The target is the methylated-DNA--protein-cysteine methyltransferase of Methanocaldococcus jannaschii, a DNA repair protein that transfers alkyl groups from guanine to one of its own cysteines.

Target sequence: MIIQIEEYFIGMIFKGNQLVRNTIPLRREEIFNFMDGEVVSNPEDEHLKVAEIILKLYFAEIDDKKVRELISYKLEVPEFTKKVLDIVKDIEFGKTLTYGDIAKKLNTSPRAVGMALKRNPLPLIIPCHRVVAKNSLGGYSYGLDKKKFILERERLNMVSFKFNKVY

The binder is a nanobody of 120 residues. Both chains are numbered sequentially, without an antibody numbering scheme.

Starting design: DVQLVESGGGLVQPGGSLRLSCAASGFTFSSYYMGWFRQAPGKEREFIGSINESGSLTFYAVSEKGRFTISRDNSKNTLYLQMNSLRPEDTAVYYCAAWRTVDNELTEYWGQGTLVTVSS

A model of the two together, with the target as the first chain:
Amino acid sequence: MIIQIEEYFIGMIFKGNQLVRNTIPLRREEIFNFMDGEVVSNPEDEHLKVAEIILKLYFAEIDDKKVRELISYKLEVPEFTKKVLDIVKDIEFGKTLTYGDIAKKLNTSPRAVGMALKRNPLPLIIPCHRVVAKNSLGGYSYGLDKKKFILERERLNMVSFKFNKVY
Amino acid sequence: DVQLVESGGGLVQPGGSLRLSCAASGFTFSSYYMGWFRQAPGKEREFIGSINESGSLTFYAVSEKGRFTISRDNSKNTLYLQMNSLRPEDTAVYYCAAWRTVDNELTEYWGQGTLVTVSS
Repeated sequence: MIIQIEEYFIGMIFKGNQLVRNTIPLRREEIFNFMDGEVVSNPEDEHLKVAEIILKLYFAEIDDKKVRELISYKLEVPEFTKKVLDIVKDIEFGKTLTYGDIAKKLNTSPRAVGMALKRNPLPLIIPCHRVVAKNSLGGYSYGLDKKKFILERERLNMVSFKFNKVY
Repeated sequence: DVQLVESGGGLVQPGGSLRLSCAASGFTFSSYYMGWFRQAPGKEREFIGSINESGSLTFYAVSEKGRFTISRDNSKNTLYLQMNSLRPEDTAVYYCAAWRTVDNELTEYWGQGTLVTVSS
């Protein structure tokens, strides 16, 4: 399903009540490159709440660790990808790891880590944007402009989260 | 020695405007994110807004409703807060802060604050 909030379109796939895949918030001209479906005109409150949470994650207005407690989701990925994404969950808001840092922890190559990160079905909820190359942003399925935007928003909000009792 | 010194606070009537300044020294100002915070009597410190190193990107707390504008002048090592349409509930001590991350270590500096009183 695709839910519109203001100018943003958010794609989501559920199995029962569990989110199994989402997009980041995208413009109308972008969303259908990433997910097929119709824009739902009257979404169920449950689905609208998840779309709103994903939008807040995109603007770095809510902590991803709190979001993973609030929503029901399921990772349907190969075992190696799950190991990579489990490390990514622990990267703190406003911080980064390199592909090499993760590769060292898993005794694998940085290239294998990068390929696993491309398989992340739950961007923002699992913050793969926080994995960067040593001297560059690296890659991102939604483009480096989106990765840069998300990372910069997180840095802007690093200190405010200490005083913002985010929900 | 790192210093952040807020100025421009004072008494102002409701509906008035005030411009706060934060003069910075002892660090490379243009390498730091900056922000404004406030603390009203008996309340927790709250976020007002933040600005990136160049001043090209700002973020504001929803409670502001567009009354406040953050800017910076890197040639003067100064952060600004323009406050318009002031209300009695804006009465607080206003703090500036500076931060950056190097090797995932957060460095943050705080000013001592300047008092703003909005009173009829």

The site consists mainly of a helical stretch near the target's C terminus, from E152 to F163, and a loop formed by G94, K95 and T96. In the starting design, the binder's CDR1 and CDR2 gather around target E152 and L156, while CDR3 meets R155, M158, V159, K162 and the loop. Binder framework residues F37, R45, F47 and W110 together cover target V159, S160 and F163.

All structures and outcomes here are computed, and reflect the predicted quality of the interface without support from experiment. Each mutant is made from, and compared with, the best design so far, called the working design.

## Mutant 1: R100S

R100S, in CDR3, scores level with the starting design and is not kept. Neither arginine nor serine makes a lasting contact with the target, which probably explains the tolerance. Elsewhere, binder Y33 gains a hydrogen bond to target E152 and binder T101 settles against M158, with no net benefit.

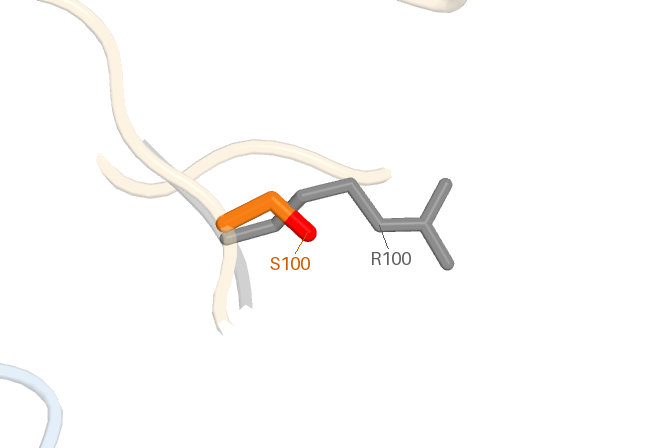
R100S, with the old side chain gray and the new one orange; target residues, blue in close-ups, are too distant to appear here. Only one of the repeated predictions is pictured each time, with dashes for its possible hydrogen bonds; some don't hold up in repeat predictions, and the text doesn't count them.

## Mutant 2: T101V

The CDR3 mutation T101V is predicted to improve binding slightly, and this mutant becomes the working design. Threonine only grazes target M158, whereas valine rests against both M158 and R155. Exchanging a hydroxyl for a methyl group preserves the branched shape and plausibly gives a somewhat better match to methionine and the aliphatic part of arginine.

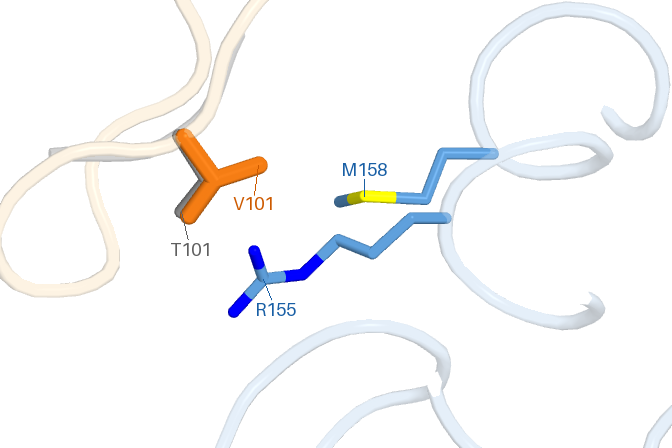
T101V beside target R155 and M158.

## Mutant 3: N104L

N104L, further along CDR3, scores far below the working design and is discarded. Asparagine lies against target K95, bonds to it through the binder's main chain, and hydrogen bonds to the backbone of T96. Leucine keeps the K95 contacts and touches T96 and L97, but its side chain cannot form the T96 bond. Covering a polar backbone without offering it a partner may be costly, although contacts also change elsewhere, including the loss of packing between binder S50 and target L156.

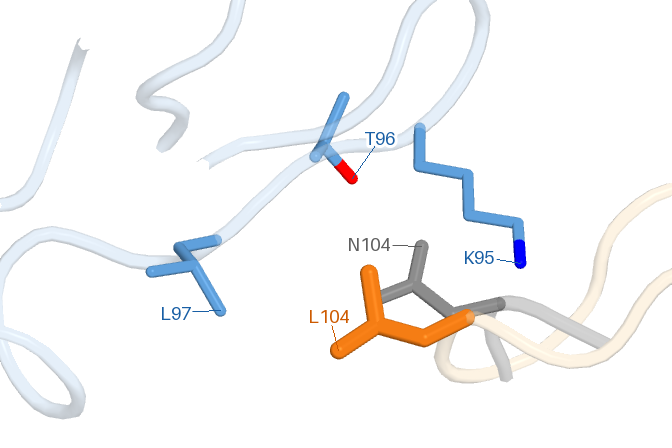
N104L with target K95, T96 and L97.

## Mutant 4: S50M

In CDR2, S50M is predicted to impair binding severely, so serine stays. The small serine sits against target L156 and hydrogen bonds to its backbone. Methionine lacks the hydroxyl and probably needs more room than is available. The mutant cannot be placed reliably on the target, however, so its own contacts cannot be interpreted.

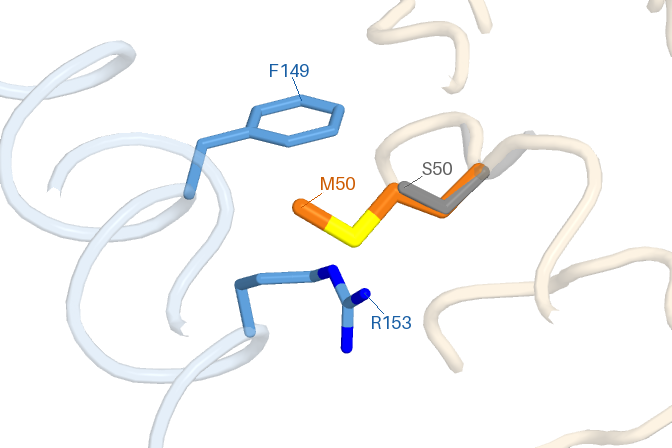
S50M, with the old binder laid onto the new pose, and target F149 and R153.

## Mutant 5: N104Y

With N104Y, predicted binding is essentially unchanged, and the mutation is not adopted. Tyrosine gives up the bond to the target's T96 backbone but forms one to the backbone of E92, keeps the K95 contacts, and lies against E92 and L97. The contrast with leucine suggests that this position accepts bulk if the side chain still finds a hydrogen bond.

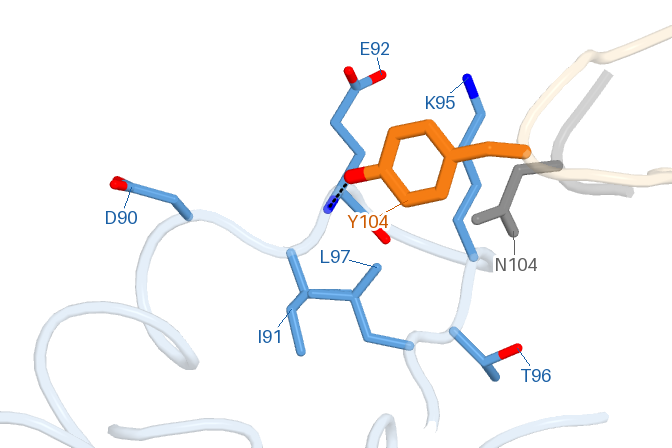
N104Y among target D90, I91, E92, K95, T96 and L97.

## Mutant 6: E108D

Shortening a CDR3 acid by E108D gives a mutant that scores below the working design and is dropped. Both acids form a salt bridge with target K162, so that contact does not explain the result. The shorter side chain may shift the binder, since its F47 and F59 gain contacts with the target's tail while its R45 leaves F163 and its L57 leaves L156.

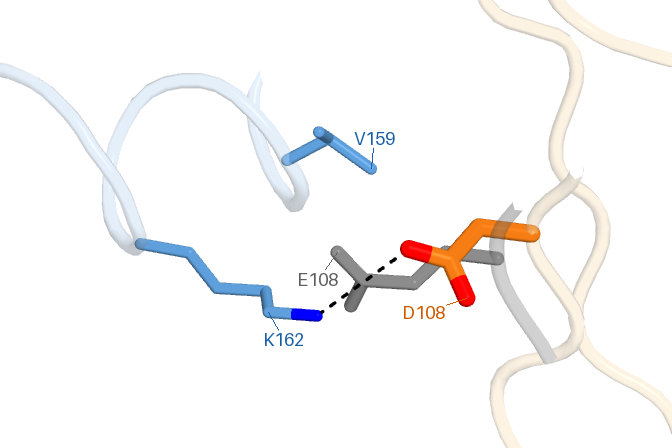
E108D near target V159 and K162.

## Mutant 7: N52M

N52M, in CDR2, is predicted to impair binding and is not carried forward. In the working design, asparagine only brushes target E152 and L156. Methionine makes fuller contact with E152, but a nonpolar side chain is probably a poor neighbour for a carboxylate. The main-chain bond from binder N104 to target K95 is also lost, so the cause may not be purely local.

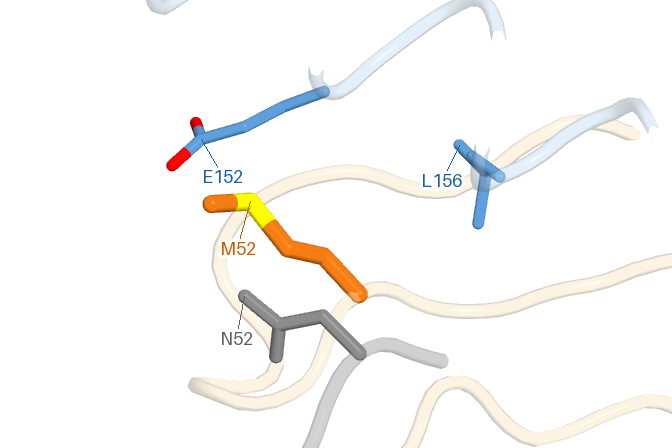
N52M beside target E152 and L156.

## Mutant 8: V101Q

The V101Q mutant scores below the working design, which keeps its valine. Glutamine still touches target M158 and adds a hydrogen bond to the backbone of G94, but gives up valine's contact with R155. Binder W99 also loses contact with target L156. The penalty may owe as much to such surrounding shifts as to glutamine itself.

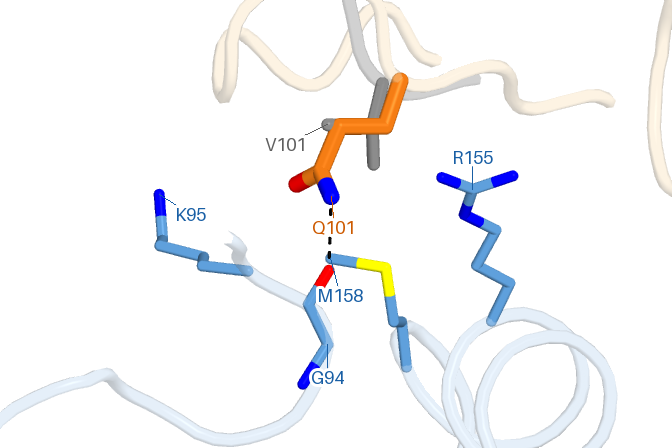
V101Q with target G94, K95, R155 and M158.

## Mutant 9: N104D

Introducing a charge with N104D is predicted to impair binding, and asparagine is retained. Aspartate still lies against target K95 and bonds to the T96 backbone, but the main-chain bond to K95 disappears, and no salt bridge forms with that lysine. An acid may be less comfortable than a neutral amide so close to the loop's backbone.

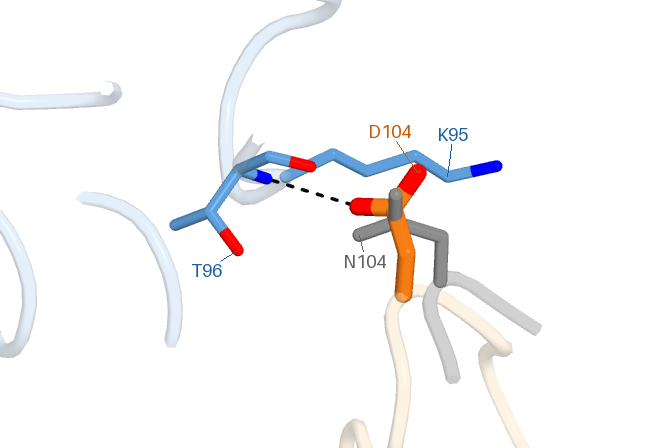
N104D next to target K95 and T96.

## Mutant 10: F59S

F59S, in CDR2, scores above the working design and is carried forward alongside T101V. The phenylalanine ring lies among target E61, R153 and N157, all charged or polar. Serine instead hydrogen bonds to N157 and fits against L156. A small hydroxyl-bearing residue appears to suit this polar patch better than an aromatic ring that covers it without forming hydrogen bonds.

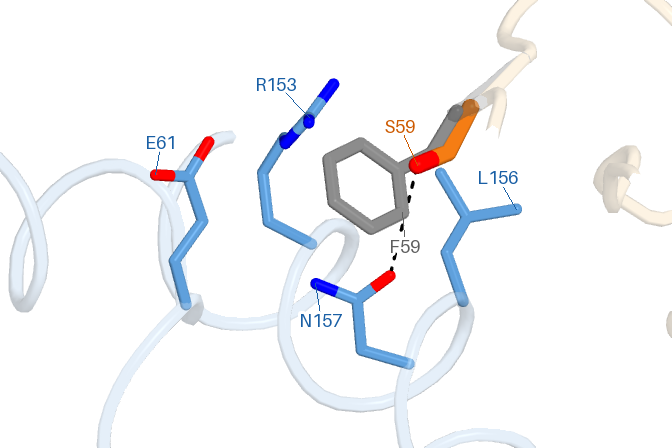
F59S among target E61, R153, L156 and N157.

## Mutant 11: N104Q

Lengthening the amide through N104Q makes no appreciable difference to predicted binding, and the working design stands. Glutamine preserves the main-chain bond to target K95 and the bond to the T96 backbone, while shifting its packing from K95 to T96 and bonding further to that threonine. Its neutral amide seems to do the same job as asparagine's.

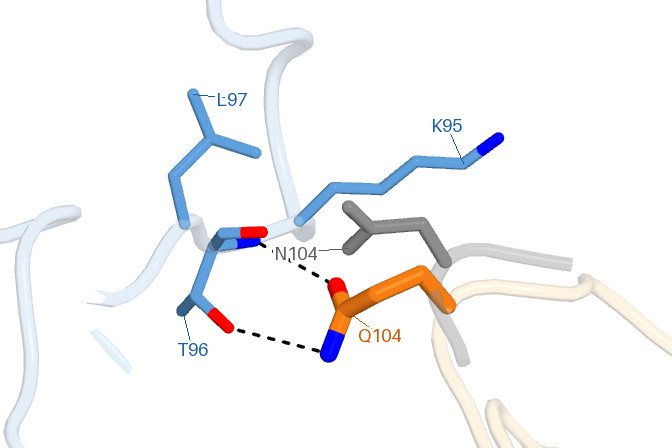
N104Q with target K95, T96 and L97.

## Mutant 12: E108A

E108A scores slightly below the working design and is set aside. Alanine loses the salt bridge to target K162 and has no stable contact of its own. The small penalty suggests that the bridge is a modest contributor, though new contacts elsewhere, such as those between binder F47 and target N164, may offset part of the loss.

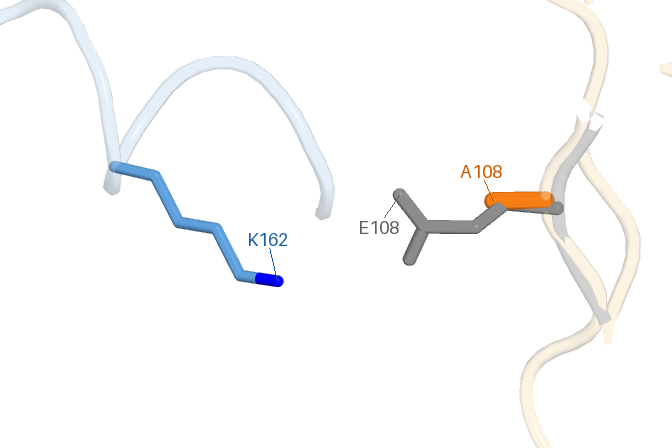
E108A and target K162.

## Mutant 13: W99F

The CDR3 mutation W99F is predicted to impair binding greatly and is rejected. Tryptophan rests on target V159 and hydrogen bonds to the backbone of R155. Phenylalanine touches V159 and F163, but has no counterpart to the indole NH, and that bond is lost. Binder Y33 takes up a bond to the R155 backbone without rescuing the mutant, while binder R45 and V101 lose contact with F163 and R155, respectively. An aromatic ring alone appears insufficient here.

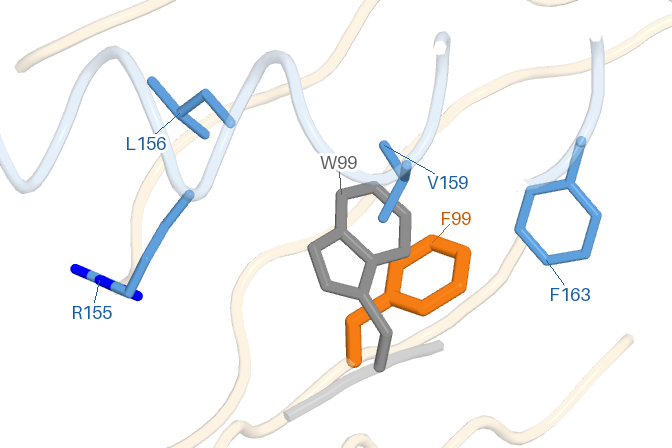
W99F among target R155, L156, V159 and F163.

## Mutant 14: L57S

L57S, in CDR2, is predicted to improve binding and joins T101V and F59S in the working design. Leucine presses against target E152 and L156, whereas serine only skims these residues and R153. Binder N52 now meets E152 and hydrogen bonds to it, so the benefit may be indirect, with the removal of nonpolar bulk letting a polar partner reach the carboxylate. The gain comes despite binder E53 now lying near the like charge of E152.

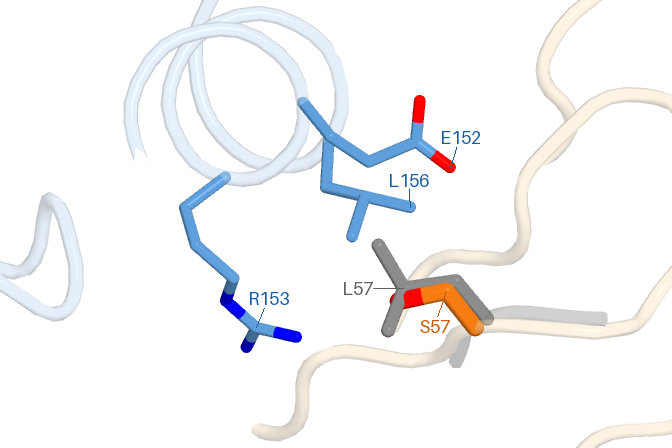
L57S beside target E152, R153 and L156.

## Mutant 15: T58L

The neighbouring mutation T58L scores on a par with the working design and is not taken up. Threonine and leucine both hydrogen bond to target R153 through the binder's main chain, an interaction that should depend little on the side chain.

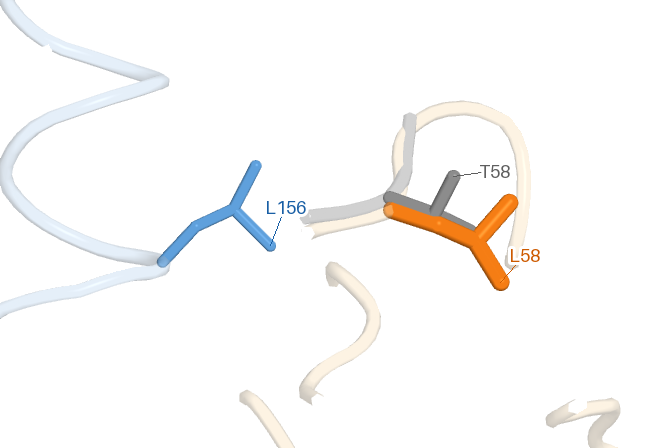
T58L near target L156.

## Mutant 16: V101T

Restoring the original residue with V101T leaves predicted binding about the same, and valine remains. Threonine loses the contact with target R155 and again only grazes M158, while binder E44 gains a salt bridge to K165 and binder L106 reaches V159. Valine's earlier advantage is slight, and it is not evident with the altered CDR2.

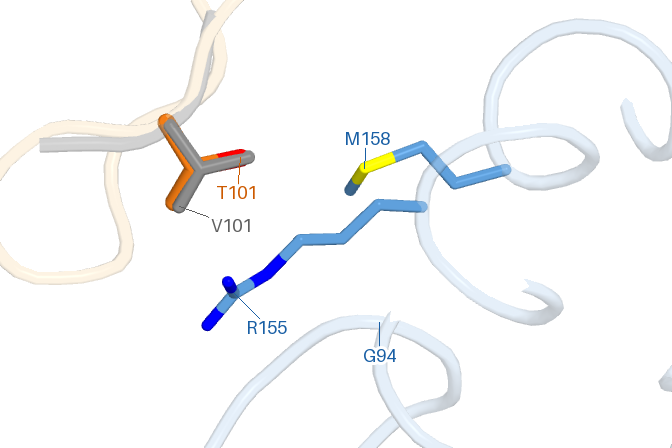
V101T with target G94, R155 and M158.

## Mutant 17: T58F

T58F scores neither clearly above nor clearly below the working design, so threonine is kept. The main-chain bond to target R153 persists, and the ring adds no target contact. Together with T58L, this suggests that the side chain at this position contributes little to the interface.

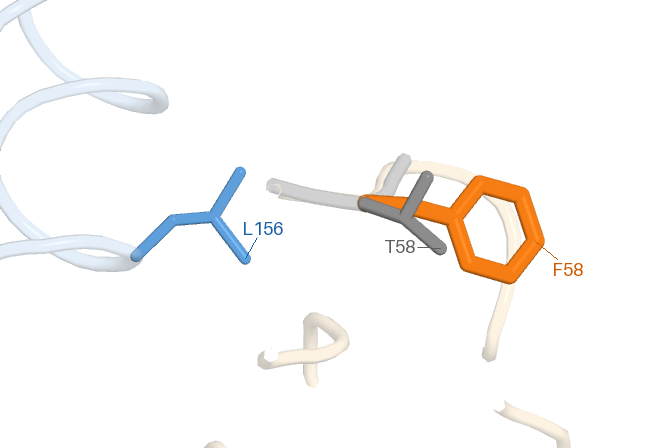
T58F near target L156.

## Mutant 18: W99D

Replacing the CDR3 tryptophan with an acid, W99D, is predicted to impair binding and is not retained. Aspartate forms a salt bridge and a main-chain hydrogen bond with target R155 and still touches V159. It loses the contact that tryptophan makes with M158 in this working design, and binder N104 loses its main-chain bond to K95. Charge pairing apparently cannot replace the indole's combination of a broad surface and a hydrogen bond donor.

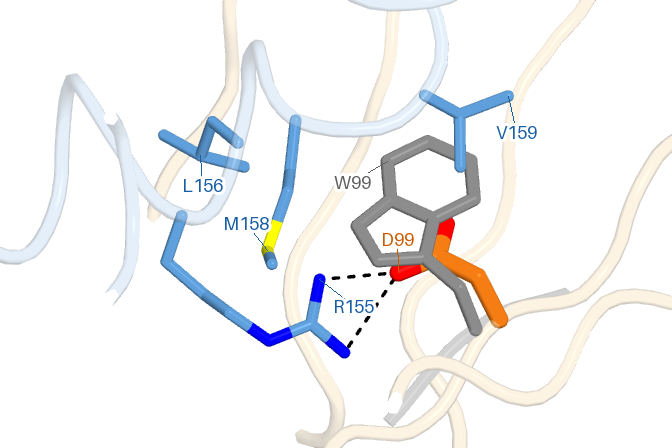
W99D among target R155, L156, M158 and V159.

## Mutant 19: V101Q

V101Q, now made in the presence of S57 and S59, scores about level with the working design and is not adopted. As before, glutamine trades contact with target R155 for a bond to the G94 backbone while staying against M158. The same local exchange accompanies a poorer outcome in mutant 8, so these contacts do not explain the difference, which may depend on the rest of the binder.

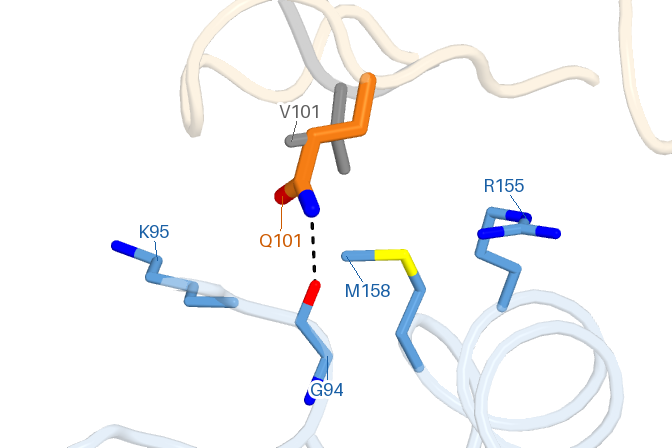
V101Q beside target G94, K95, R155 and M158.

## The final design

The best design overall carries L57S, F59S and T101V. It scores far above the starting design, and its interface is predicted with confidence.

Final design: DVQLVESGGGLVQPGGSLRLSCAASGFTFSSYYMGWFRQAPGKEREFIGSINESGSSTSYAVSEKGRFTISRDNSKNTLYLQMNSLRPEDTAVYYCAAWRVVDNELTEYWGQGTLVTVSS

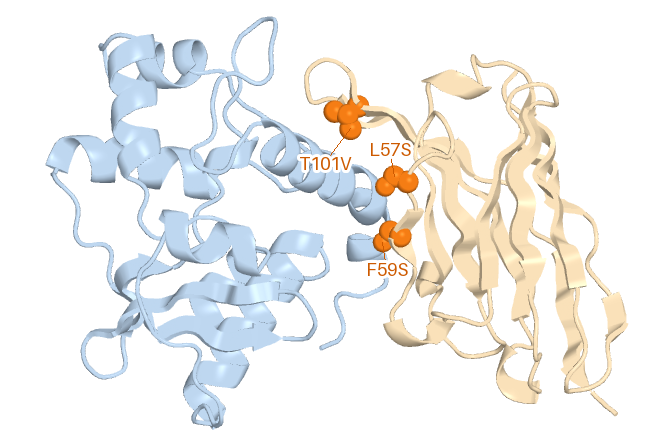
The whole final complex, with the target pale blue, the binder pale orange and the side chains that differ from the start as orange spheres.

## What the target asks of a binder

The predictions favor a binder that hydrogen bonds to the target's backbone while covering the nonpolar side chains of the helical stretch. Binder positions 50, 99 and 104 suffer the largest losses on mutation and appear to carry the interface. Tryptophan is preferred at 99, where it bonds to the R155 backbone and covers M158 and V159. Serine suits position 50, against L156, although methionine is the only alternative tried. At 104, facing the target's loop, a neutral side chain able to hydrogen bond is favored, with asparagine, glutamine and tyrosine faring alike.

Near target E152, R153 and N157, the predictions favor small polar residues in CDR2. Serines at binder positions 57 and 59 give the clearest gains, and asparagine is preferred to methionine at 52. Glutamate at 108 offers a modest predicted benefit opposite target K162, and valine at 101 has an edge only in some backgrounds. Positions 58 and 100 tolerate the mutations tried. Binder Y33, L106 and the framework residues around target V159, S160 and F163 remain in contact, but their importance is untested.

The changes to avoid, according to these predictions, are methionine at binder position 50, large nonpolar side chains at 52, 57 and 59, leucine or aspartate at 104, and loss of the tryptophan at 99. Chemical similarity is no guarantee at this site, since both W99F and E108D are predicted to impair binding.